# Nanobody edits at the surface of an anti-sigma factor antagonist

The target is an anti-sigma factor antagonist from Planctomycetota, or possibly one domain of that protein. Its site is a largely helical surface with adjoining loops, where hydrophobic side chains lie among polar and charged ones.

Target sequence: MEQGQPRIEIEYGLDVTFATFTEEKILEEQQIKELQDALDAVIEKNENKKLILNFVNVKFMTSAVLGLLVRVHKKVIELGGKLQLSNLDSNLRRVFEITQLTKVFDIS

The binder is a nanobody (VHH) of 116 residues.

Starting sequence: QLQLVESGGGLVQAGGSLRLSCTASGSAFLMGWFRQGPGKEREFVAVIDIDGDITYYVDSVKGRFTISRDNAKNTLYLQMNSLKSEDTAVYYCAALGLYSELQLYWGKGTRVTVSS

Structure prediction before any mutation:
């Protein structure tokens, strides 16, 4: 756990909420569970606004993070919102492209 | 290191059916099928995630092919119905391991030949 920094930084805008992952590596189960809990709270507050998940700091993640993203996507859509993933590292983006996850997620 | 072994390929007449299997050496979050026809590049066929929340098919096989998985056996299936000559290809199993860094693993492939 990084000292003195939350795992995710939230900026609530009028029409869009930005959620920035603060960690370079998202590999551990407890880490992902904490992210899941934090994002659930953000989604409930965000309702039908657009949510942008910013991966600018993330260089490594496990496939368990994909499970988290599927869950977040389903919850956002249920509330009438939109989900966008931004600033994915090129190596991570390539996996999304090959597996056709670019047809499921809005990626910029 | 995730190892993938395909089986079930063979020679079948147009209009026929085949069922492909792929056994993984461990748990995978996402599993899928790709194929490479004669003189063509490898193309995506279908994908399914561990919970079945994501299922996606290339348009050319939709309605004819069904992807499924048995997580207790770490096994992926592709039921191929109404086969056409253009389905002739080597079919590859691919997977993202559950506990590893995001990395795609590949099987060696199984050959499907559809004759007229």
């Amino acid at each position: 756990m990084e000292q003195g920094q939350p795992r995710i930084e939230i900026e609530y805008g009028l029409d869009v909420t930005f959620a920035t992952f603060t960690e370079e590596k998202i590999l551990e189960e407890q880490q992902i569970k904490e992210l899941q809990d934090a994002l659930d709270a953000v989604i409930e507050k965000n309702e039908n606004k657009k949510l942008i998940l910013n991966f600018v700091n993330v260089k490594f993640m496990t496939s368990a993070v994909l499970g988290l993203l599927v869950r977040v996507h389903k919850k956002v859509i249920e509330l009438g919102g939109k989900l966008q993933l931004s600033n994915l590292d090129s190596n991570l983006r390539r996996v999304f492209e090959i597996t056709q996850l670019t047809k499921v997620f809005d990626i910029s | 290191q995730l190892q993938l072994v395909e089986s079930g390929g063979g020679l079948v007449q147009a209009g026929g059916s085949l069922r492909l299997s792929c056994t993984a050496s461990g748990s995978a979050f996402l599993m899928g099928w790709f194929r490479q026809g004669p003189g063509k590049e490898r193309e995506f066929v279908a994908v399914i995630d561990i919970d079945g929340d994501i299922t996606y098919y290339v348009d050319s096989v939709k309605g004819r092919f069904t992807i499924s998985r048995d997580n207790a056996k770490n096994t992926l299936y592709l039921q191929m119905n109404s086969l056409k000559s253009e389905d002739t290809a080597v079919y590859y199993c691919a997977a993202l391991g559950l506990y590893s860094e995001l990395q795609l693993y590949w099987g060696k492939g199984t050959r499907v030949t559809v004759s007229s």

All structures and outcomes described here are computed, and none rests on a binding measurement. Residues are numbered sequentially along each chain, without an antibody numbering scheme. Each trial edits the working design, meaning the best binder so far, and is compared with it.

## Trial 1: Ile30

With isoleucine in place of Leu30, the binder underperforms in silico, so leucine stays. Leu30 rests against target Thr99 and Leu101, whereas isoleucine keeps only the latter contact. Isoleucine branches closer to the backbone, which may leave it the wrong shape to span both residues.

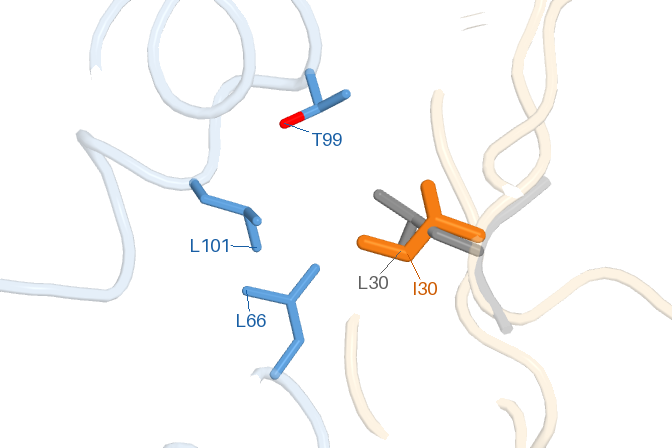
Isoleucine in place of Leu30 near target Leu66, Thr99 and Leu101, with the old side chain gray, the new one orange and target residues blue. Only one of the repeated predictions is pictured each time, with dashes for its possible hydrogen bonds; the description keeps to bonds found in a majority of the models.

## Trial 2: Val54, Trp56 and Asn101

Valine in place of Ile54, tryptophan in place of Tyr56 and asparagine in place of Glu101 bring a large predicted loss. In the working design, Ile54 meets target Val70, Tyr56 lies against target Gln100 and hydrogen-bonds to target Lys103, and Glu101 is peripheral. The variant has no reliable pose, so the loss cannot be traced to any one edit.

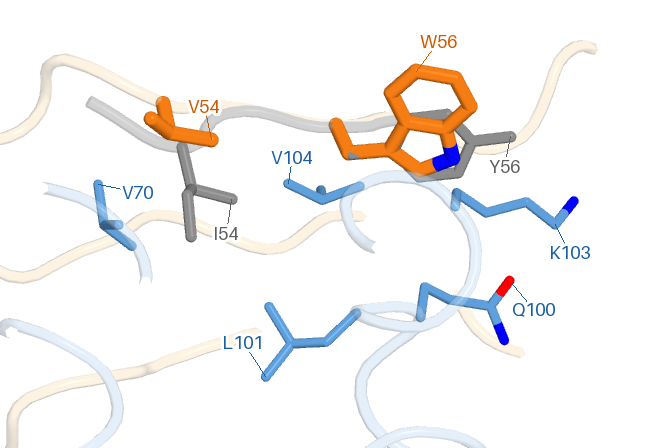
Tryptophan in place of Tyr56 and valine in place of Ile54, overlaid on the earlier pose near target Val70, Gln100 and Lys103.

## Trial 3: Ser104

Serine in place of Leu104 is predicted to be very harmful. Leucine covers target Ile98 and Thr99, and with serine the binder can no longer be placed with confidence. Because the edit comes alone, it suggests that this patch needs nonpolar bulk that a small hydroxyl side chain cannot supply.

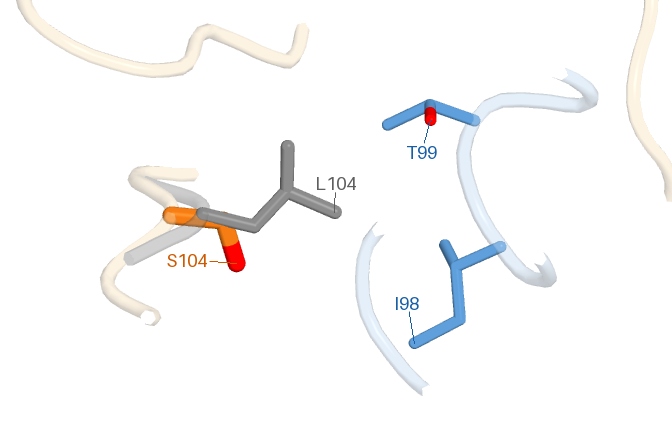
Serine in place of Leu104, overlaid on the earlier pose beside target Ile98 and Thr99.

## Trial 4: Tyr54, Gln98 and Tyr102

A variant with tyrosine in place of Ile54, glutamine in place of Leu98 and tyrosine in place of Leu102 underperforms severely in silico. Leu102 normally nestles among target Met61, Ser63, Leu66, Leu92 and Val95, with a backbone hydrogen bond to that methionine. Ile54 contacts target Val70, while Leu98 only grazes the surface. Tyrosine may be too bulky at position 102, but the pose is uncertain and the other edits could contribute.

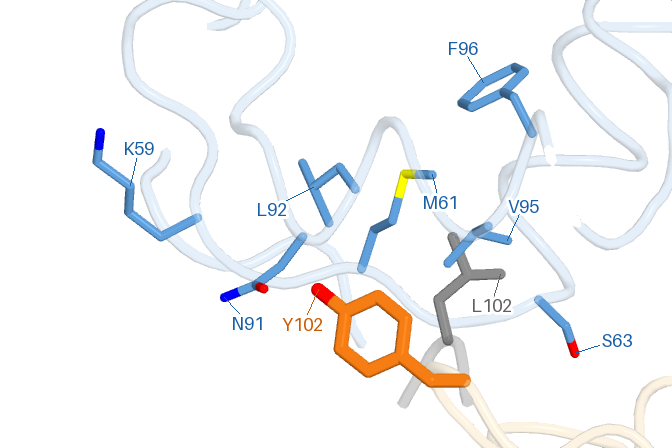
Tyrosine in place of Leu102, with target Met61, Ser63, Leu92, Val95 and Phe96.

## Trial 5: Ser97, Tyr101 and Tyr102

Serine in place of Gly97, together with tyrosine in place of both Glu101 and Leu102, gives a large predicted loss. No dependable pose emerges, leaving the fate of the hydrogen bond from the Gly97 backbone to target Ser63 unknown. The tyrosine at 102 is shared with trial 4, which fits crowding of the hydrophobic pocket without proving it. The starting sequence remains the working design.

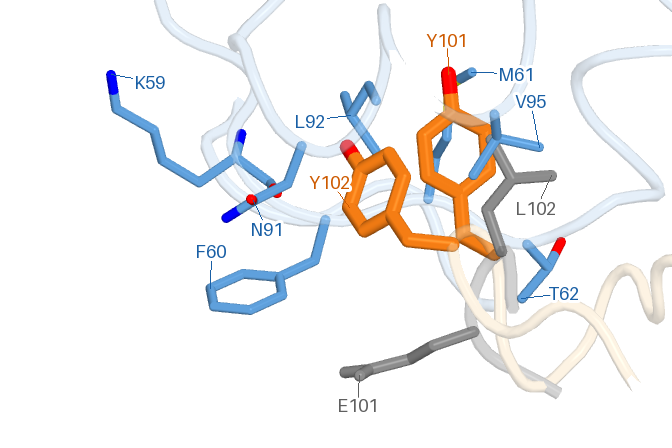
Tyrosines in place of Leu102 and Glu101, overlaid on the earlier pose near target Phe60, Met61, Leu92 and Val95.

## Trial 6: Leu101

Leucine in place of Glu101 is predicted to be helpful and is carried forward. Glutamate skims target Phe60, Met61 and Thr62; leucine is similarly light in its contacts but also approaches target Leu27 and Ser63. Nearby, binder Leu98 gains a backbone hydrogen bond with target Ala64. Removing a charge beside this partly nonpolar surface may help the binder loop settle.

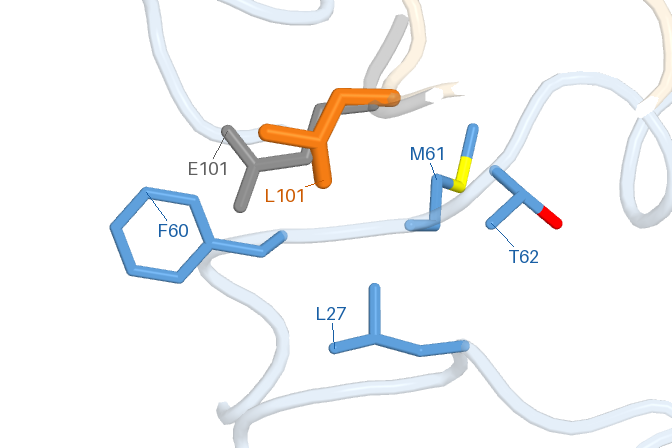
Leucine in place of Glu101, beside target Leu27, Phe60, Met61 and Thr62.

## Trial 7: Asn56, Ala97 and Met102

With asparagine in place of Tyr56, alanine in place of Gly97 and methionine in place of Leu102, the binder outperforms the working design in silico. All three edits are kept.

Asn56 gives up the packing of tyrosine against target Gln100 and Lys103, and Ala97 preserves the backbone hydrogen bond to target Ser63. Met102 has the same partners as the leucine it replaces, which by now include target Phe96. The contacts do not explain the gain. Alanine might stiffen the loop, or flexible methionine might fit the pocket more closely, but neither effect is isolated.

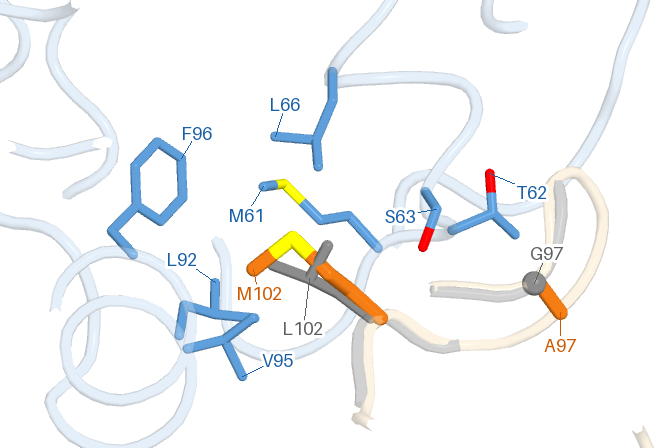
Methionine in place of Leu102 and alanine in place of Gly97, with target Met61, Ser63, Leu66, Leu92, Val95 and Phe96.

## Trial 8: Tyr53, His96 and Gln104

Tyrosine in place of Asp53, histidine in place of Leu96 and glutamine in place of Leu104 are together predicted to be very harmful. The variant lacks a trustworthy pose. Tyrosine cannot reproduce the salt bridge from Asp53 to target Lys74, and more polar side chains replace the leucines that cover target Val95, Ile98 and Thr99. Trial 3 makes position 104 a plausible contributor, although all three may matter.

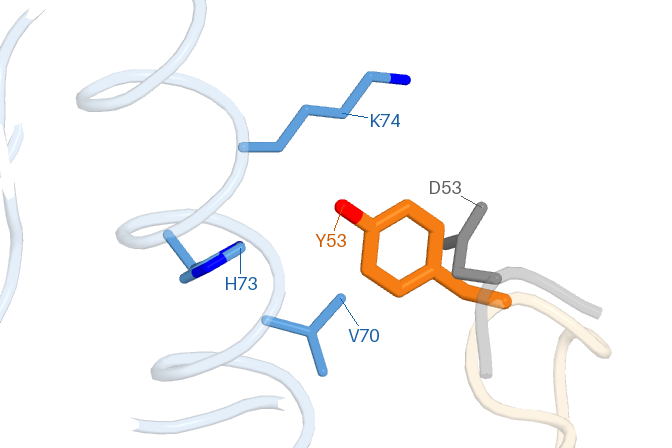
Tyrosine in place of Asp53, near target Val70, His73 and Lys74.

## Trial 9: Asn47, His56 and Tyr102

Combining asparagine in place of Val47, histidine in place of Asn56 and tyrosine in place of Met102 produces a large predicted loss. Val47 and Asn56 make only glancing contact with the target, whereas Met102 occupies the hydrophobic pocket. As with the earlier Tyr102 variants, the pose is unresolved. Suspicion therefore falls on the aromatic ring, though again it does not come alone.

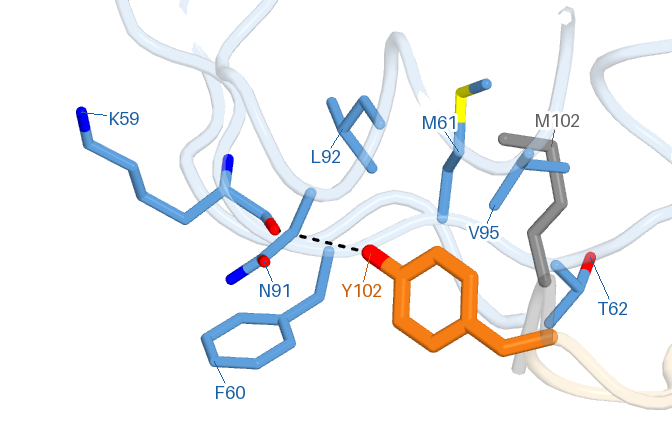
Tyrosine in place of Met102, with target Phe60, Met61, Leu92 and Val95.

## Trial 10: Leu54

Leucine in place of Ile54 underperforms by a wide margin in silico. It retains the contact that isoleucine now makes with target Val104 and adds target Leu101. Elsewhere, binder Phe44 gains target Thr99, while binder Asp53 loses target Val70. These modest changes do not account for so large an effect, and they show that added contacts need not improve a design.

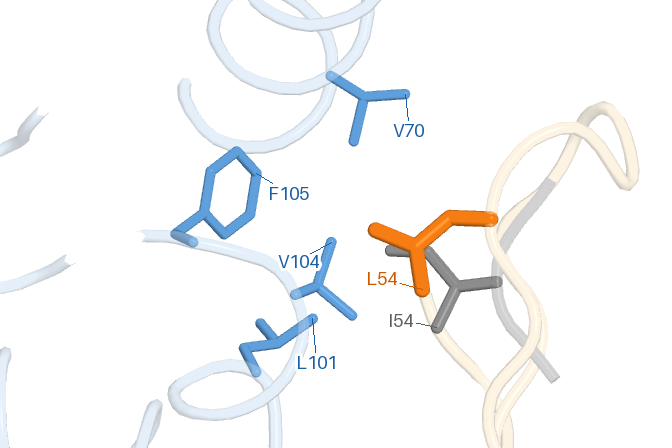
Leucine in place of Ile54, among target Val70, Leu101, Val104 and Phe105.

## Trial 11: Tyr30, Gly53 and Asp100

Tyrosine in place of Leu30, glycine in place of Asp53 and aspartate in place of Ser100 lead to a steep predicted loss. The edits enlarge the side chain facing target Thr99 and Leu101, remove the charged partner of target Lys74, and add a charge where the binder backbone pairs with target Ser63. Any of these could be disruptive, and there is no reliable pose to distinguish them.

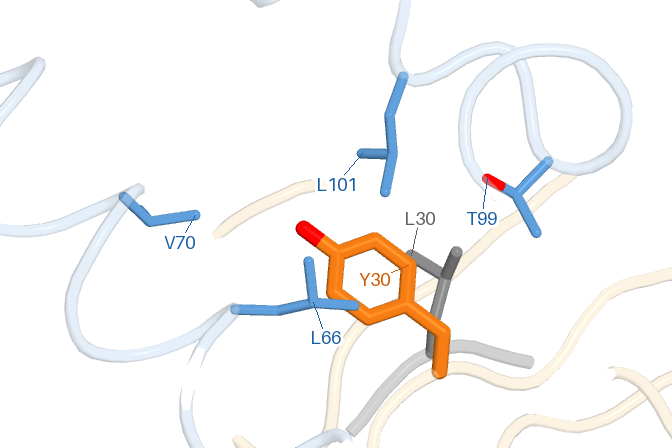
Tyrosine in place of Leu30, near target Leu66, Val70, Thr99 and Leu101.

## Trial 12: Lys102

Lysine in place of Met102 is predicted to be harmful. The pocket contacts and the backbone hydrogen bond with target Met61 disappear, and lysine merely brushes target Asn91. The binder shifts, making some new contacts but losing the packing of Asp53 against target Val70 and Lys74. Both side chains are long and flexible, so the likely obstacle is the cost of burying a charge.

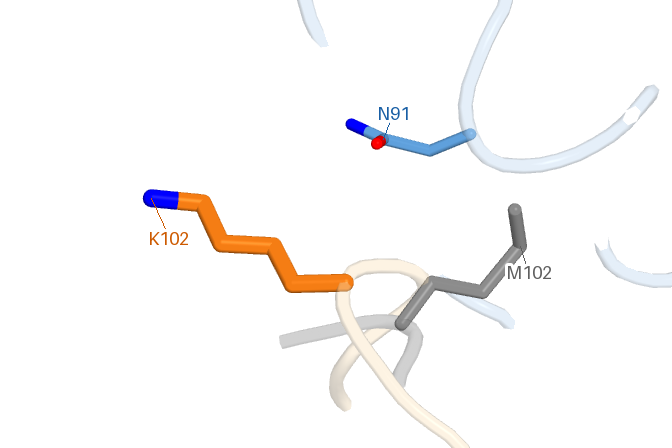
Lysine in place of Met102 near target Asn91, with the old binder overlaid on the new pose.

## Trial 13: Gly97, Glu101 and Leu102

With glycine in place of Ala97, glutamate in place of binder Leu101 and leucine in place of Met102, the design underperforms in silico. The backbone hydrogen bonds to target Ser63 and Met61 survive, but position 102 loses target Phe96 and position 101 no longer approaches target Leu27. This variant differs from the start only by Asn56, so that edit alone cannot supply all the improvement so far.

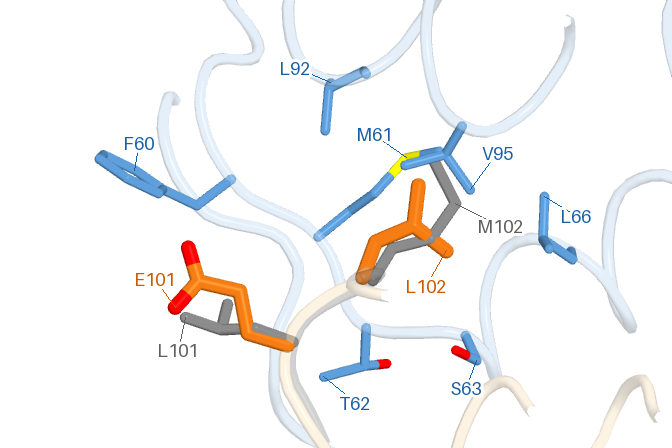
Leucine in place of Met102 and glutamate in place of binder Leu101, with target Phe60, Met61, Leu66, Leu92 and Val95.

## Trial 14: Ile101

Isoleucine in place of binder Leu101 is predicted to be harmless but offers no clear gain, so leucine stays. Both make only light contact around target Leu27, Met61 and Thr62. Taken with trial 6, this suggests that an uncharged, aliphatic side chain matters more here than its exact shape.

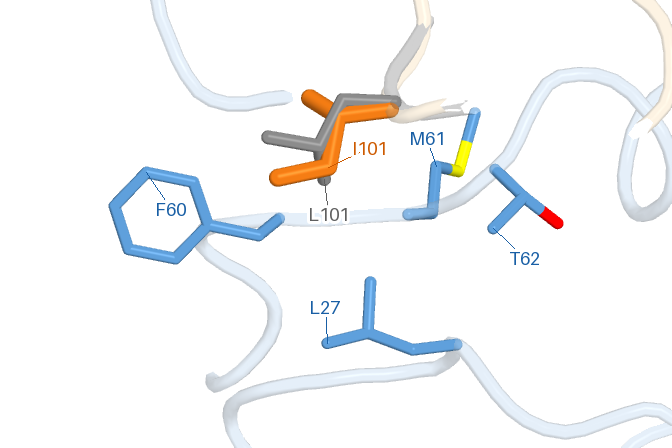
Isoleucine in place of binder Leu101, beside target Leu27, Phe60, Met61 and Thr62.

## Trial 15: His96, Thr102 and Ile104

Histidine in place of Leu96, threonine in place of Met102 and isoleucine in place of Leu104 amount to a large predicted loss. The original residues together cover the target surface around Leu92, Val95 and Ile98, and the variant finds no convincing pose. Threonine may be too short for the pocket and histidine too polar for target Val95, but the three effects cannot be separated.

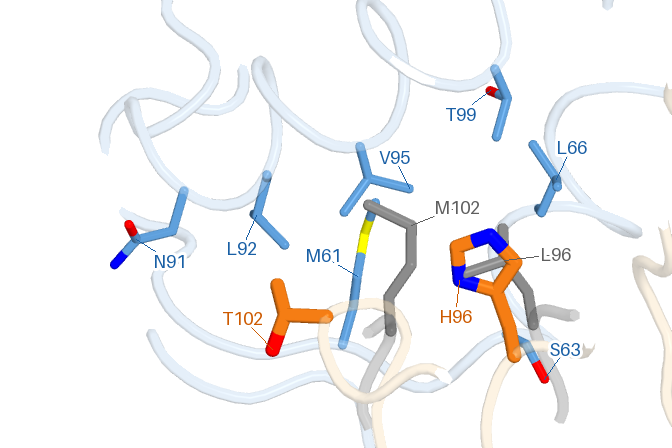
Threonine in place of Met102 and histidine in place of Leu96, with target Met61, Leu66, Leu92, Val95 and Thr99.

## Trial 16: Gln29

Glutamine in place of Phe29 yields a predicted gain and joins the working design. Phenylalanine lies against target Leu66 and Gly67, whereas glutamine meets target Ser63 and Leu66. Binder Leu30 now also reaches target Leu66, and binder Phe44 reaches target Thr99. A slimmer, more flexible side chain may suit this partly polar spot and let other residues seat more closely.

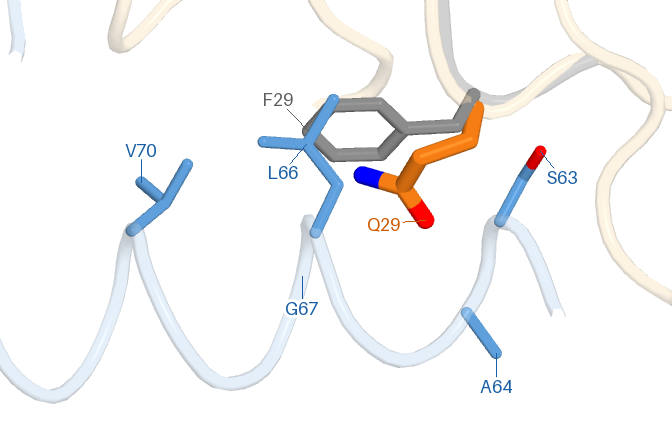
Glutamine in place of Phe29, near target Ser63, Ala64, Leu66, Gly67 and Val70.

## Trial 17: Leu49, Met98 and Asn102

The combination of leucine in place of Asp49, methionine in place of Leu98 and asparagine in place of Met102 is predicted to be very harmful. Asn102 scarcely reaches target Leu92 and Val95 and loses the backbone bond with target Met61. Met98 exchanges a backbone bond with target Ala64 for one to target Ser63, while position 49 remains marginal. Binder Leu101 gains packing, but Leu30 and Asp53 lose some. The poorly filled pocket is a plausible cause, though not an isolated one.

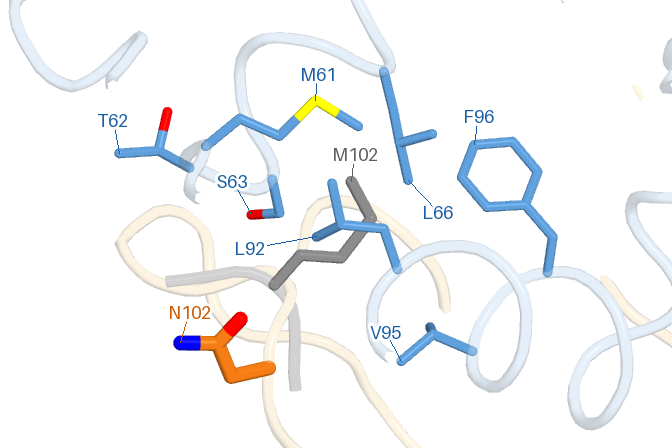
Asparagine in place of Met102, with target Met61, Leu66, Leu92, Val95 and Phe96.

## The final design: Gln29, Asn56, Ala97, Leu101 and Met102

The best design is that of trial 16, which also carries the edits of trials 6 and 7. It far outperforms the starting design in silico, and its interface is predicted with confidence.

Final sequence: QLQLVESGGGLVQAGGSLRLSCTASGSAQLMGWFRQGPGKEREFVAVIDIDGDITNYVDSVKGRFTISRDNAKNTLYLQMNSLKSEDTAVYYCAALALYSLMQLYWGKGTRVTVSS

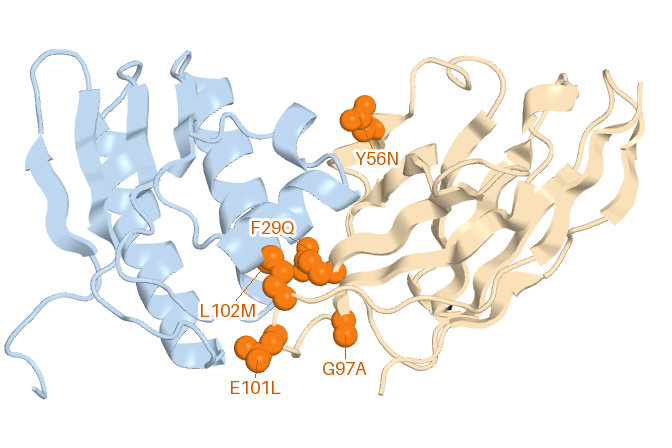
The final complex, with the target pale blue, the binder pale orange and side chains that differ from the start as orange spheres.

## What this target wants from a binder

The predictions favor a nonpolar, nonaromatic side chain at binder position 102, in the pocket formed by target Met61, Leu92, Val95 and Phe96. Methionine occupies it in the best design, and leucine also fits. Binder Leu30, Phe34, Phe44, Leu96 and Leu104 extend the hydrophobic cover along the target from Val95 to Leu101. Ile54 lies against target Val70, Leu101 and Val104, next to the salt bridge between binder Asp53 and target Lys74.

The favored interface also uses backbone hydrogen bonds from binder positions 97, 98, 100 and 102 to target Met61, Ser63 and Ala64, and a hydrogen bond from binder Tyr99 to target Glu29. Around these, the predictions prefer glutamine to phenylalanine at binder position 29, and leucine or isoleucine to glutamate at 101.

They argue against lysine at 102, serine at 104, and even the exchange of leucine and isoleucine at 30 or 54. Tyrosine, threonine or asparagine at 102, histidine at 96 and removal of Asp53 also appear unfavorable, although that evidence comes only from combined edits.